# Nanobody edits against a Herbaspirillum HEAT repeat domain-containing protein

Target, a HEAT repeat domain-containing protein from Herbaspirillum: MYKLYDEYLGRDFSSDYWSDEGISQAGLILSRFTDSDWSALATSCLGKPEKWGIRCAETLGDIQSYNAILVLLQLLKSVNSDIRVAVLDSIRSHLSSAAYISPHVQEITDAVAQIRESRGVDHIVNLVLTSIEKQMVRLQMG

Starting nanobody, numbered sequentially: DVQLQESGGGLVQAGGSLRLSCAASGSISKFLVLGWWRQAPGKEREFVARILGRELIDLADSVKGRFTISIDSAENTLALQMNRLKPEDTAVYYCFAGGQGPYWGQGTQVTVSS

This is the structural model for those sequences.
């Protein structure tokens, strides 16, 4: 299943098709992942192009699986700031589970700080980052 | 449910070594993340080391060059080799497995005296 997911994310989709159908179809592929598929995704995801990385982050945001959180955290190591922003946006959907996120709070907090220190970070991105920081503080207190 | 049990903790003088082991009730090869966190008295639990997908290793900056994490597939154990131990390494060390959810061991005490 990993090879099918990898090939699918690399296809030349229009933005409308990706938003309307592409994310959902990629989610169906992820629903069939075995443990070895998740390992292959986790160990290869940082070597992929920007568009692929953003698509990966978007599809993982919709998956209710701890493995999705763990792959998002691996993608958070990307040198590409647009990928890191997409990852943080997707992690927001998982911030309601203190047990799932608490082992990773410092890593997420550090990534937010790194993006804020970058030149050219716009106001909307900063609002998203502030929302994450507030939720992370509440999870650490819980 | 997966049960994790740490062993190998104890008291050691600064500069010494310890090897921690973590045994699992199920196959550890199915977990996407295997690792170690630690908690000193009055402090939050902090990341020490992890293996992602059984091949990608991350270490906290404070332990790089001193600690080594490894998997023994034949014995179904996760290990942490701790060398050149410092008093600041004193903590309860927790084994962690991440897959269908986070799983924690009960912890093993490591005490480093000067």
């Amino acid at each position: 299943m990993y090879k099918l997911y990898d090939e699918y994310l690399g296809r030349d989709f229009s933005s409308d098709y990706w938003s309307d159908e592409g994310i959902s179809q990629a989610g169906l592929i992820l629903s069939r992942f075995t443990d070895s598929d998740w390992s292959a995704l986790a160990t290869s995801c940082l070597g992929k192009p920007e568009k692929w990385g953003i698509r990966c982050a978007e599809t993982l945001g919709d998956i209710q699986s701890y493995n999705a959180i763990l792959v998002l955290l691996q993608l958070l190591k990307s040198v590409n700031s647009d990928i890191r922003v997409a990852v943080l946006d997707s992690i927001r959907s998982h911030l309601s589970s203190a047990a799932y996120i608490s082992p990773h709070v410092q890593e997420i907090t550090d990534a937010v700080a790194q993006i804020r220190e970058s030149r050219g970070v716009d106001h909307i991105v900063n609002l998203v980052l502030t929302s994450i920081e507030k939720q992370m503080v509440r999870l650490q207190m819980g | 449910d997966v049960q994790l049990q740490e062993s190998g903790g104890g008291l050691v003088q600064a500069g010494g070594s310890l090897r921690l082991s973590c045994a699992a009730s199920g196959s550890i090869s199915k977990f996407l993340v295997l690792g170690w966190w630690r908690q000193a008295p009055g402090k939050e639990r902090e990341f020490v080391a992890r293996i992602l997908g059984r091949e990608l290793i991350d270490l906290a900056d404070s332990v790089k060059g001193r600690f080594t994490i490894s998997i023994d597939s034949a014995e179904n154990t996760l290990a942490l080799q701790m060398n050149r131990l410092k008093p600041e390494d004193t903590a309860v060390y927790y084994c962690f497995a991440g897959g269908q959810g986070p799983y924690w061991g009960q912890g093993t005490q490591v005490t480093v005296s000067s």

All structures and binding effects here were computed, not measured, and may be mistaken.

## CDR2 and CDR3 loops

The candidate with leucine 56 to isoleucine and glycine 101 to lysine looked like a better binder than the starting design in the predictions, and became the incumbent. Binder Ile56 rested on target Thr43, as leucine had. Binder Gly101 had only grazed target Tyr66, whereas lysine lay against target Tyr100, and binder Leu32 also gained contact with target Ser39. Neither edit could be credited alone.

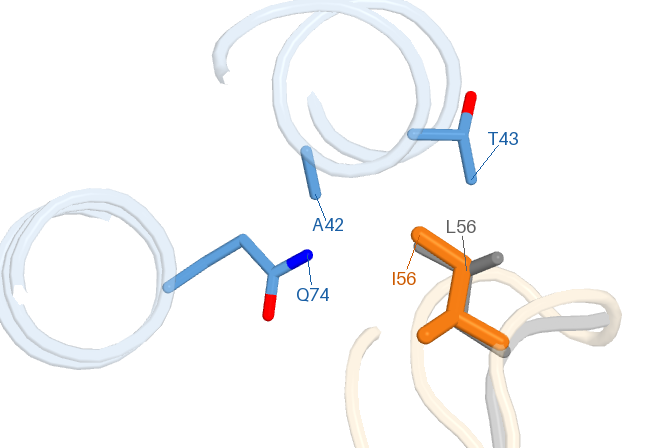
Leucine 56 to isoleucine, with the old side chain gray, the new one orange, and target Ala42, Thr43 and Gln74 blue. The close-ups each come from a single predicted structure, whose polar contacts are dashed; only those that persist from model to model count as bonds in the text.

Model output for lysine 101 to arginine showed essentially unaltered binding, so lysine stayed. Both long, positively charged side chains lay against target Tyr100, apparently doing the same job.

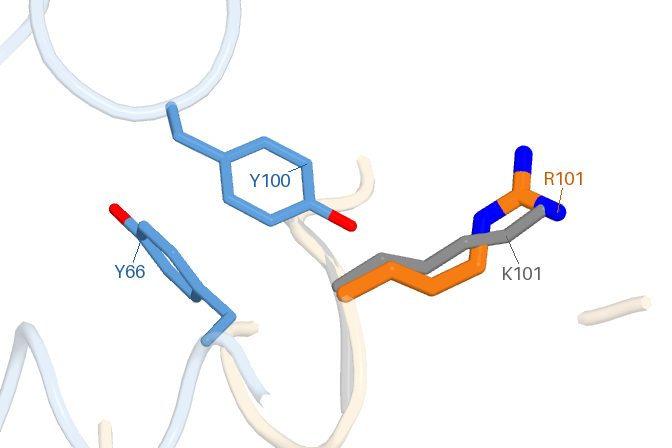
Lysine 101 to arginine, with target Tyr66 and Tyr100.

In silico, glycine 53 to leucine lowered affinity sharply relative to the incumbent. The glycine had sat at the edge of contact with target Ser39 and Thr43, and the candidate could not be placed reliably. Leucine was probably too bulky so near that helix.

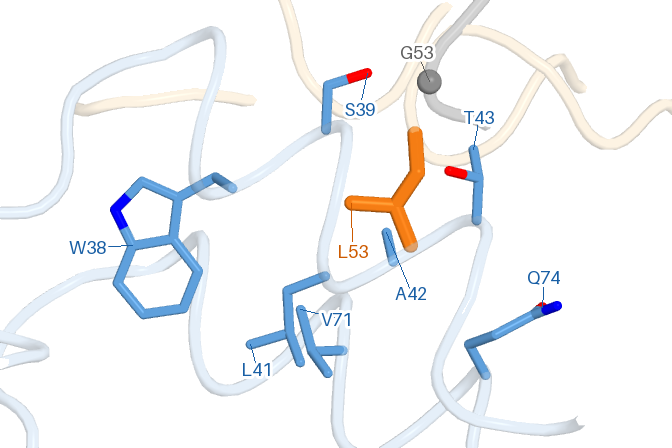
Glycine 53 to leucine, overlaid on the incumbent's pose, with target residues including Ser39, Ala42 and Thr43.

Glycine 53 to alanine on the binder moved predicted binding up, and was carried forward. The new methyl group nestled against target Ser39, suggesting room for a small side chain. The gain came although binder Leu32, Glu55 and Lys101 lost their packing with target Ala42, Thr43 and Tyr100, respectively.

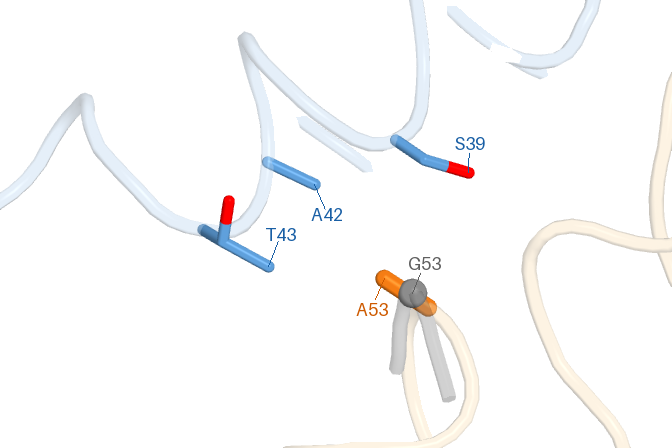
Glycine 53 to alanine, with target Ser39, Ala42 and Thr43.

With glycine 99 to threonine in place, the nanobody was predicted to bind worse than the incumbent. Its backbone hydrogen bond to target Asn67 survived, and binder Glu55 regained target Thr43, so the contacts did not explain the drop. The loop may favor a shape that glycine adopts more easily.

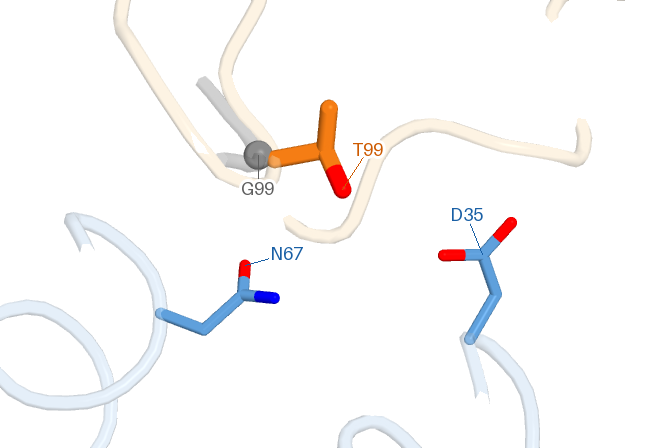
Glycine 99 to threonine, with target Asp35 and Asn67.

A binder carrying glutamate 55 to valine was expected to underperform the incumbent. Both side chains only brushed target Thr43. The edit traded a charge for a hydrophobic group without adding packing, but no contact accounted for the loss.

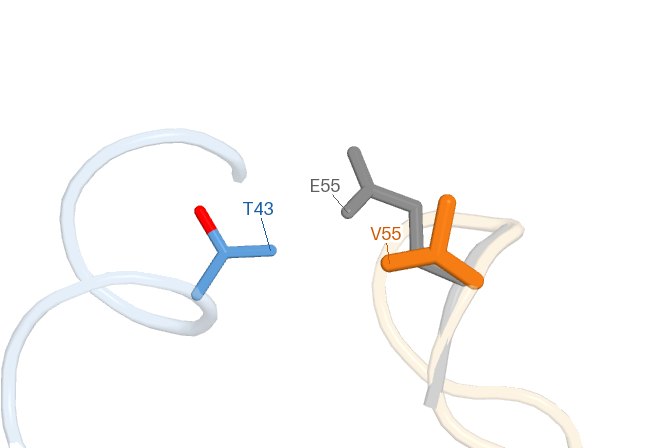
Glutamate 55 to valine, with target Thr43.

## Salt bridges and hydrophobic contacts

The candidate with arginine 50 to phenylalanine and glycine 99 to serine looked far worse than the incumbent when modelled. No dependable pose emerged. Binder Arg50, though near the like-charged target Lys77, had formed a salt bridge with target Glu107, which phenylalanine cannot make. Serine also replaced the glycine bonded to target Asn67, so either edit could have been responsible.

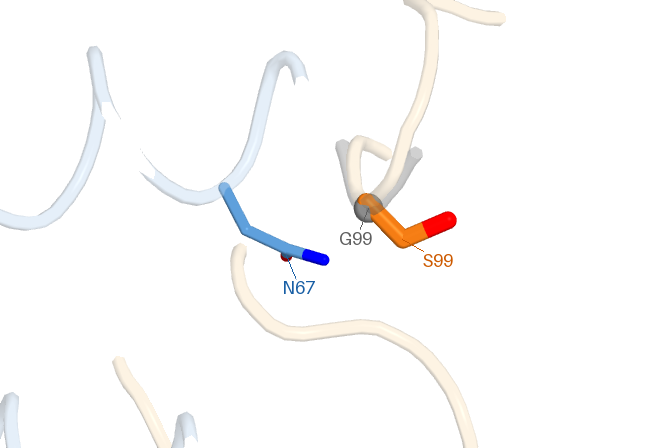
Glycine 99 to serine, overlaid on the incumbent's pose, with target Asn67.

Model output for leucine 32 to phenylalanine showed severely impaired binding. In the incumbent, this CDR1 leucine fitted among target Trp38, Asn67 and Leu70. The candidate's placement was uncertain, but a larger, rigid ring plausibly did not fit there despite being hydrophobic.

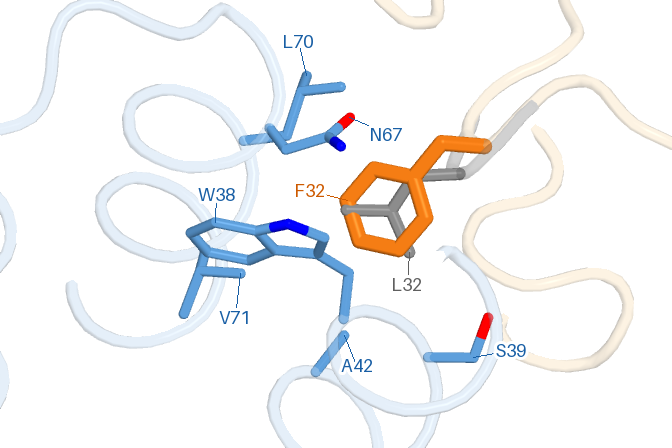
Leucine 32 to phenylalanine, with target residues including Trp38, Asn67 and Leu70.

In silico, phenylalanine 96 to histidine together with glycine 99 to leucine lowered affinity greatly, leaving no trustworthy pose. Binder Phe96 had leaned on target Tyr66 and Pro103, rings that may suit the more polar histidine less well. That effect could not be separated from replacing the glycine bonded to target Asn67.

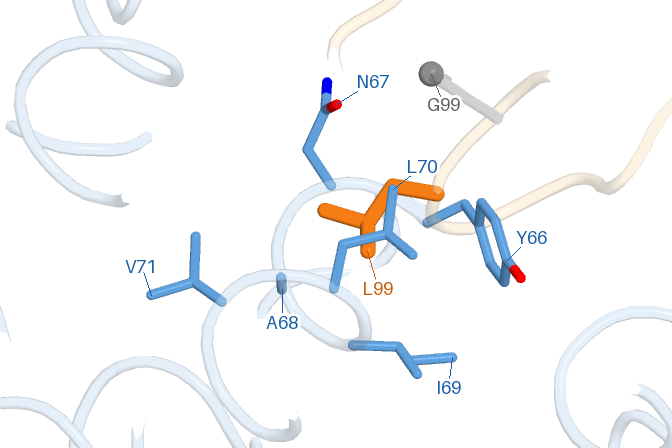
Glycine 99 to leucine, overlaid on the incumbent's pose, with target Tyr66 through Val71.

Aspartate 58 to glutamate and phenylalanine 96 to isoleucine on the binder sent predicted binding far below the incumbent's. The complex was too uncertain to read contacts from. Glutamate kept the charge, but its extra length may have upset the salt bridge from binder Asp58 to target Lys77. Isoleucine removed the aromatic face beside target Tyr66 and Pro103. Either edit, or both, may have mattered.

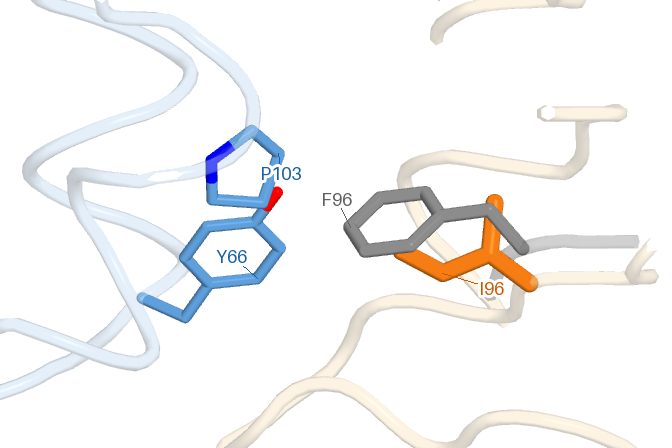
Phenylalanine 96 to isoleucine, with target Tyr66 and Pro103.

With leucine 32 to isoleucine and isoleucine 56 to valine in place, the nanobody was predicted to bind far worse. Binder Ile32 kept target Trp38 and Leu70 but lost Asn67, while the shorter binder Val56 no longer held target Thr43. Two conservative edits thus each shed packing, and their separate costs were unknown.

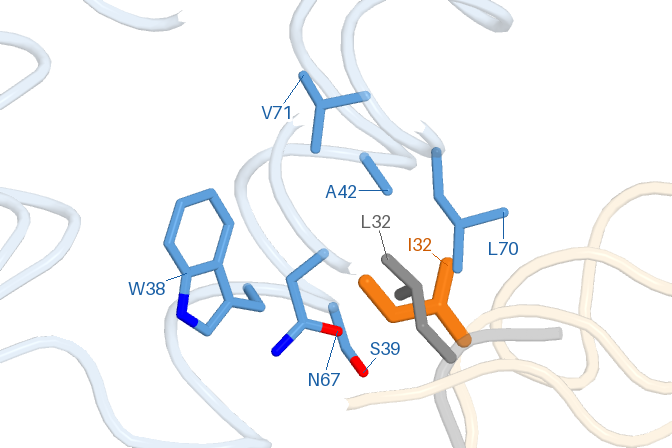
Leucine 32 to isoleucine, with target residues including Trp38, Asn67 and Leu70.

## The target helix from Leu70 to Lys77

A binder carrying valine 33 to methionine was expected to outbind the incumbent, and replaced it. Both side chains met target Leu70, and binder Glu55 recovered its packing with target Thr43. The longer, flexible methionine may have fitted the leucine more closely, although it gained no new partner.

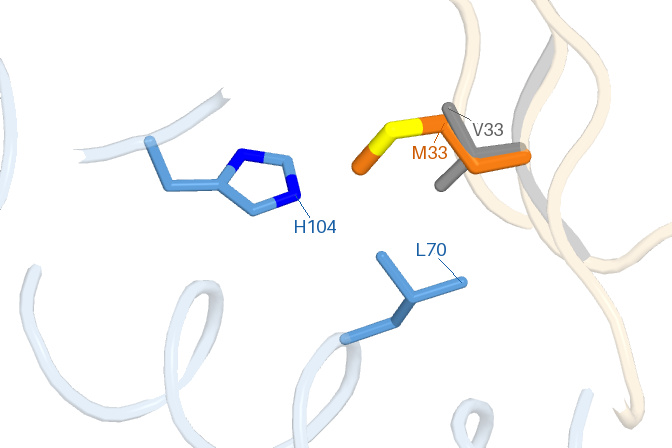
Valine 33 to methionine, with target Leu70 and His104.

The leucine 52 to arginine candidate looked like a worse binder than the new incumbent in the predictions. Leucine had rested on target Ala42 and Gln74. Arginine kept Gln74, hydrogen-bonded to the backbone of target Leu73 and formed a salt bridge with target Glu107, but pressed its positive charge close to target Lys77. Among other shifts, binder Ala53 moved from target Ser39 to Ala42, and binder Trp37 lost target His104. Repulsion and the cost of burying a charge may have outweighed the new polar bonds.

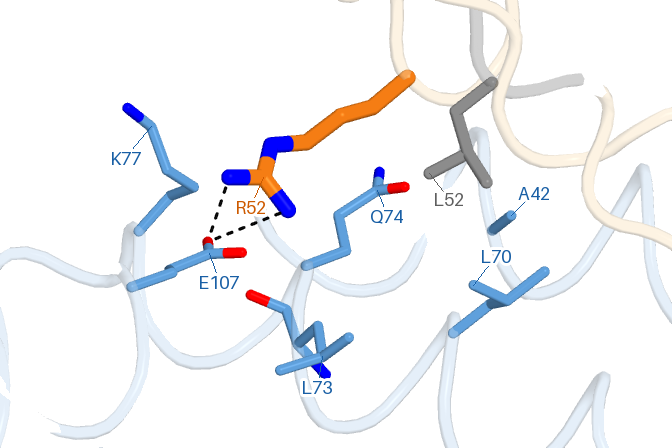
Leucine 52 to arginine, with target residues including Leu73, Gln74, Lys77 and Glu107.

## CDR1 and CDR3 around target Asn67 and Leu70

Model output for leucine 32 to histidine with glycine 99 to proline showed greatly impaired binding and no reliable placement. Histidine put a polar ring where leucine had met target Trp38, Ser39, Asn67 and Leu70. Proline, rigid and lacking a backbone NH, may have disrupted the hydrogen bond to target Asn67. Neither effect was isolated.

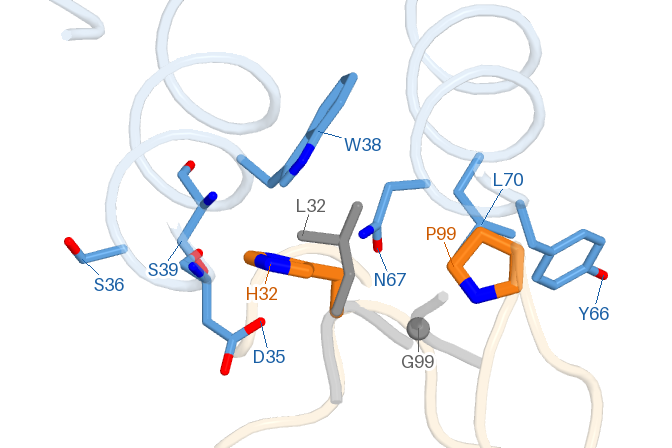
Leucine 32 to histidine and glycine 99 to proline, overlaid on the incumbent's pose, with target residues including Trp38, Asn67 and Leu70.

In silico, glycine 99 to leucine alone lowered affinity relative to the incumbent. Leucine reached target Asp35 but gave up the backbone bond to target Asn67. Neighboring binder Gln100 bonded to Asn67 instead, losing its hydrogen bonds to target Ser65 and Tyr66. Binder Lys101 regained target Tyr100, and binder Leu32 lost target Ser39. The rearranged contacts apparently did not compensate for the original ones.

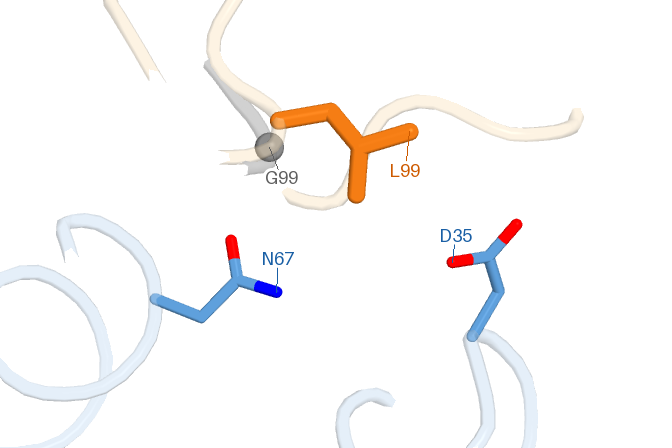
Glycine 99 to leucine, with target Asp35 and Asn67.

Methionine 33 to tyrosine on the binder brought predicted binding down. Tyrosine kept target Leu70 and added His104, but the binder's framework Trp37 lost both its packing with that histidine and its hydrogen bond to the backbone of target Pro103. The ring seemed to gain its contact at a neighbor's expense.

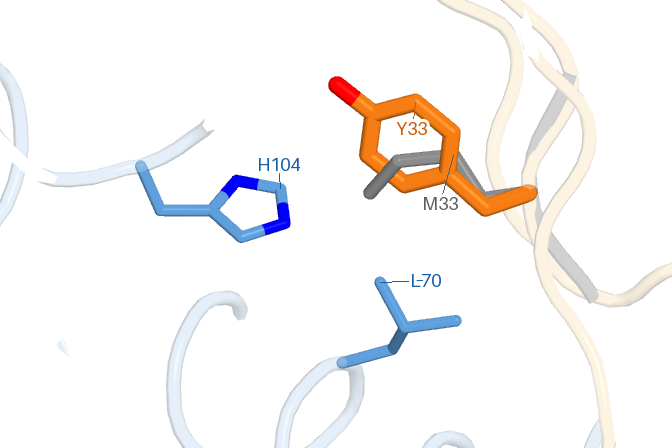
Methionine 33 to tyrosine, with target Leu70 and His104.

With leucine 32 to proline in place, the nanobody was predicted to bind far worse than the incumbent. Proline lost target Trp38 and Ser39 and only skimmed Asn67 and Leu70. New contacts from binder Met33, Leu52 and Gln100 did not appear to make up for the missing leucine.

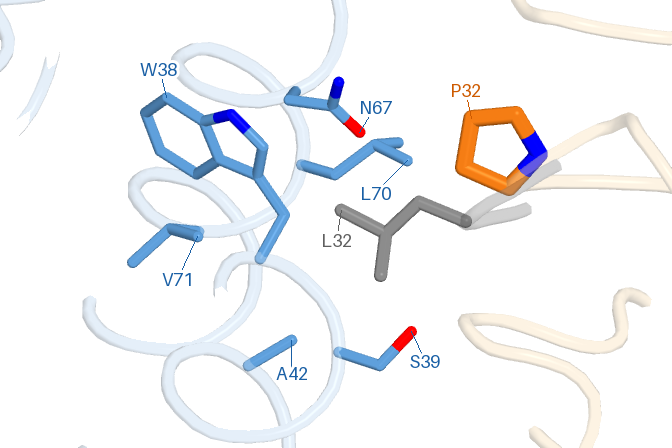
Leucine 32 to proline, with target residues including Trp38, Ser39, Asn67 and Leu70.

A binder carrying leucine 32 to glycine was expected to fall far short of the incumbent. Without a side chain, the position kept only a faint contact with target Leu70, although binder Met33 gained target His104. The surface that leucine had covered was probably left largely unfilled.

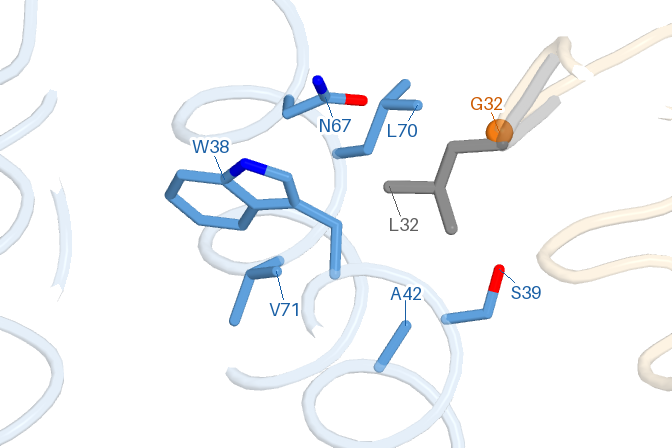
Leucine 32 to glycine, with target residues including Trp38, Ser39, Asn67 and Leu70.

## The whole interface

The best design combined leucine 56 to isoleucine, glycine 101 to lysine, glycine 53 to alanine and valine 33 to methionine. It was predicted to bind far better than the start, with a confidently modelled interface.

Final sequence: DVQLQESGGGLVQAGGSLRLSCAASGSISKFLMLGWWRQAPGKEREFVARILAREIIDLADSVKGRFTISIDSAENTLALQMNRLKPEDTAVYYCFAGGQKPYWGQGTQVTVSS

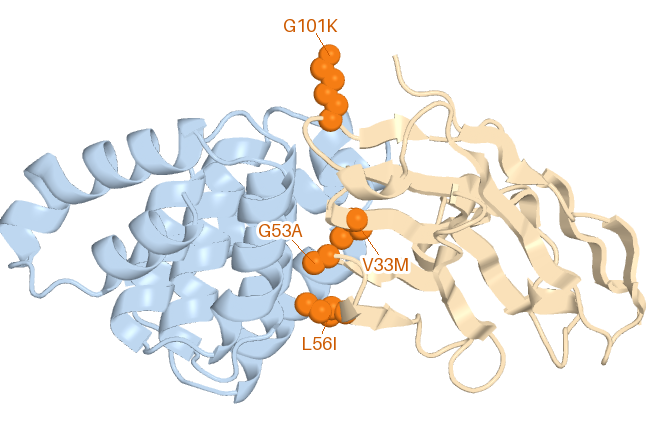
The final complex, with the target pale blue, the binder pale orange and side chains that differ from the start as orange spheres.

The predictions most clearly favored leucine at binder position 32, against target Trp38, Ser39, Asn67 and Leu70, and glycine at 99, bonded to the backbone of target Asn67. Every candidate that replaced either fared worse, whether the edit came alone or paired. They also favored flexible methionine at 33 against target Leu70, small alanine at 53 against target Ser39, leucine over arginine at 52, and glutamate over valine at 55. Binder Ile56 and Lys101 helped as a pair, and arginine served about equally at 101.

The modelled interface also held salt bridges from binder Arg50 and Asp58 to target Glu107 and Lys77, and aromatic packing of binder Phe96 on target Tyr66, though these positions were tested only in paired edits. Binder Trp37 and Trp104 on target Pro103, and binder Gln100 and Pro102 around target Tyr66, were never edited.

Overall, the predictions favored modest gains in packing that preserved this arrangement. They argued against bulk at binder position 53, aromatic rings at 32 or 33, a positive charge at 52 beside target Lys77, and any of the side chains tried at 99.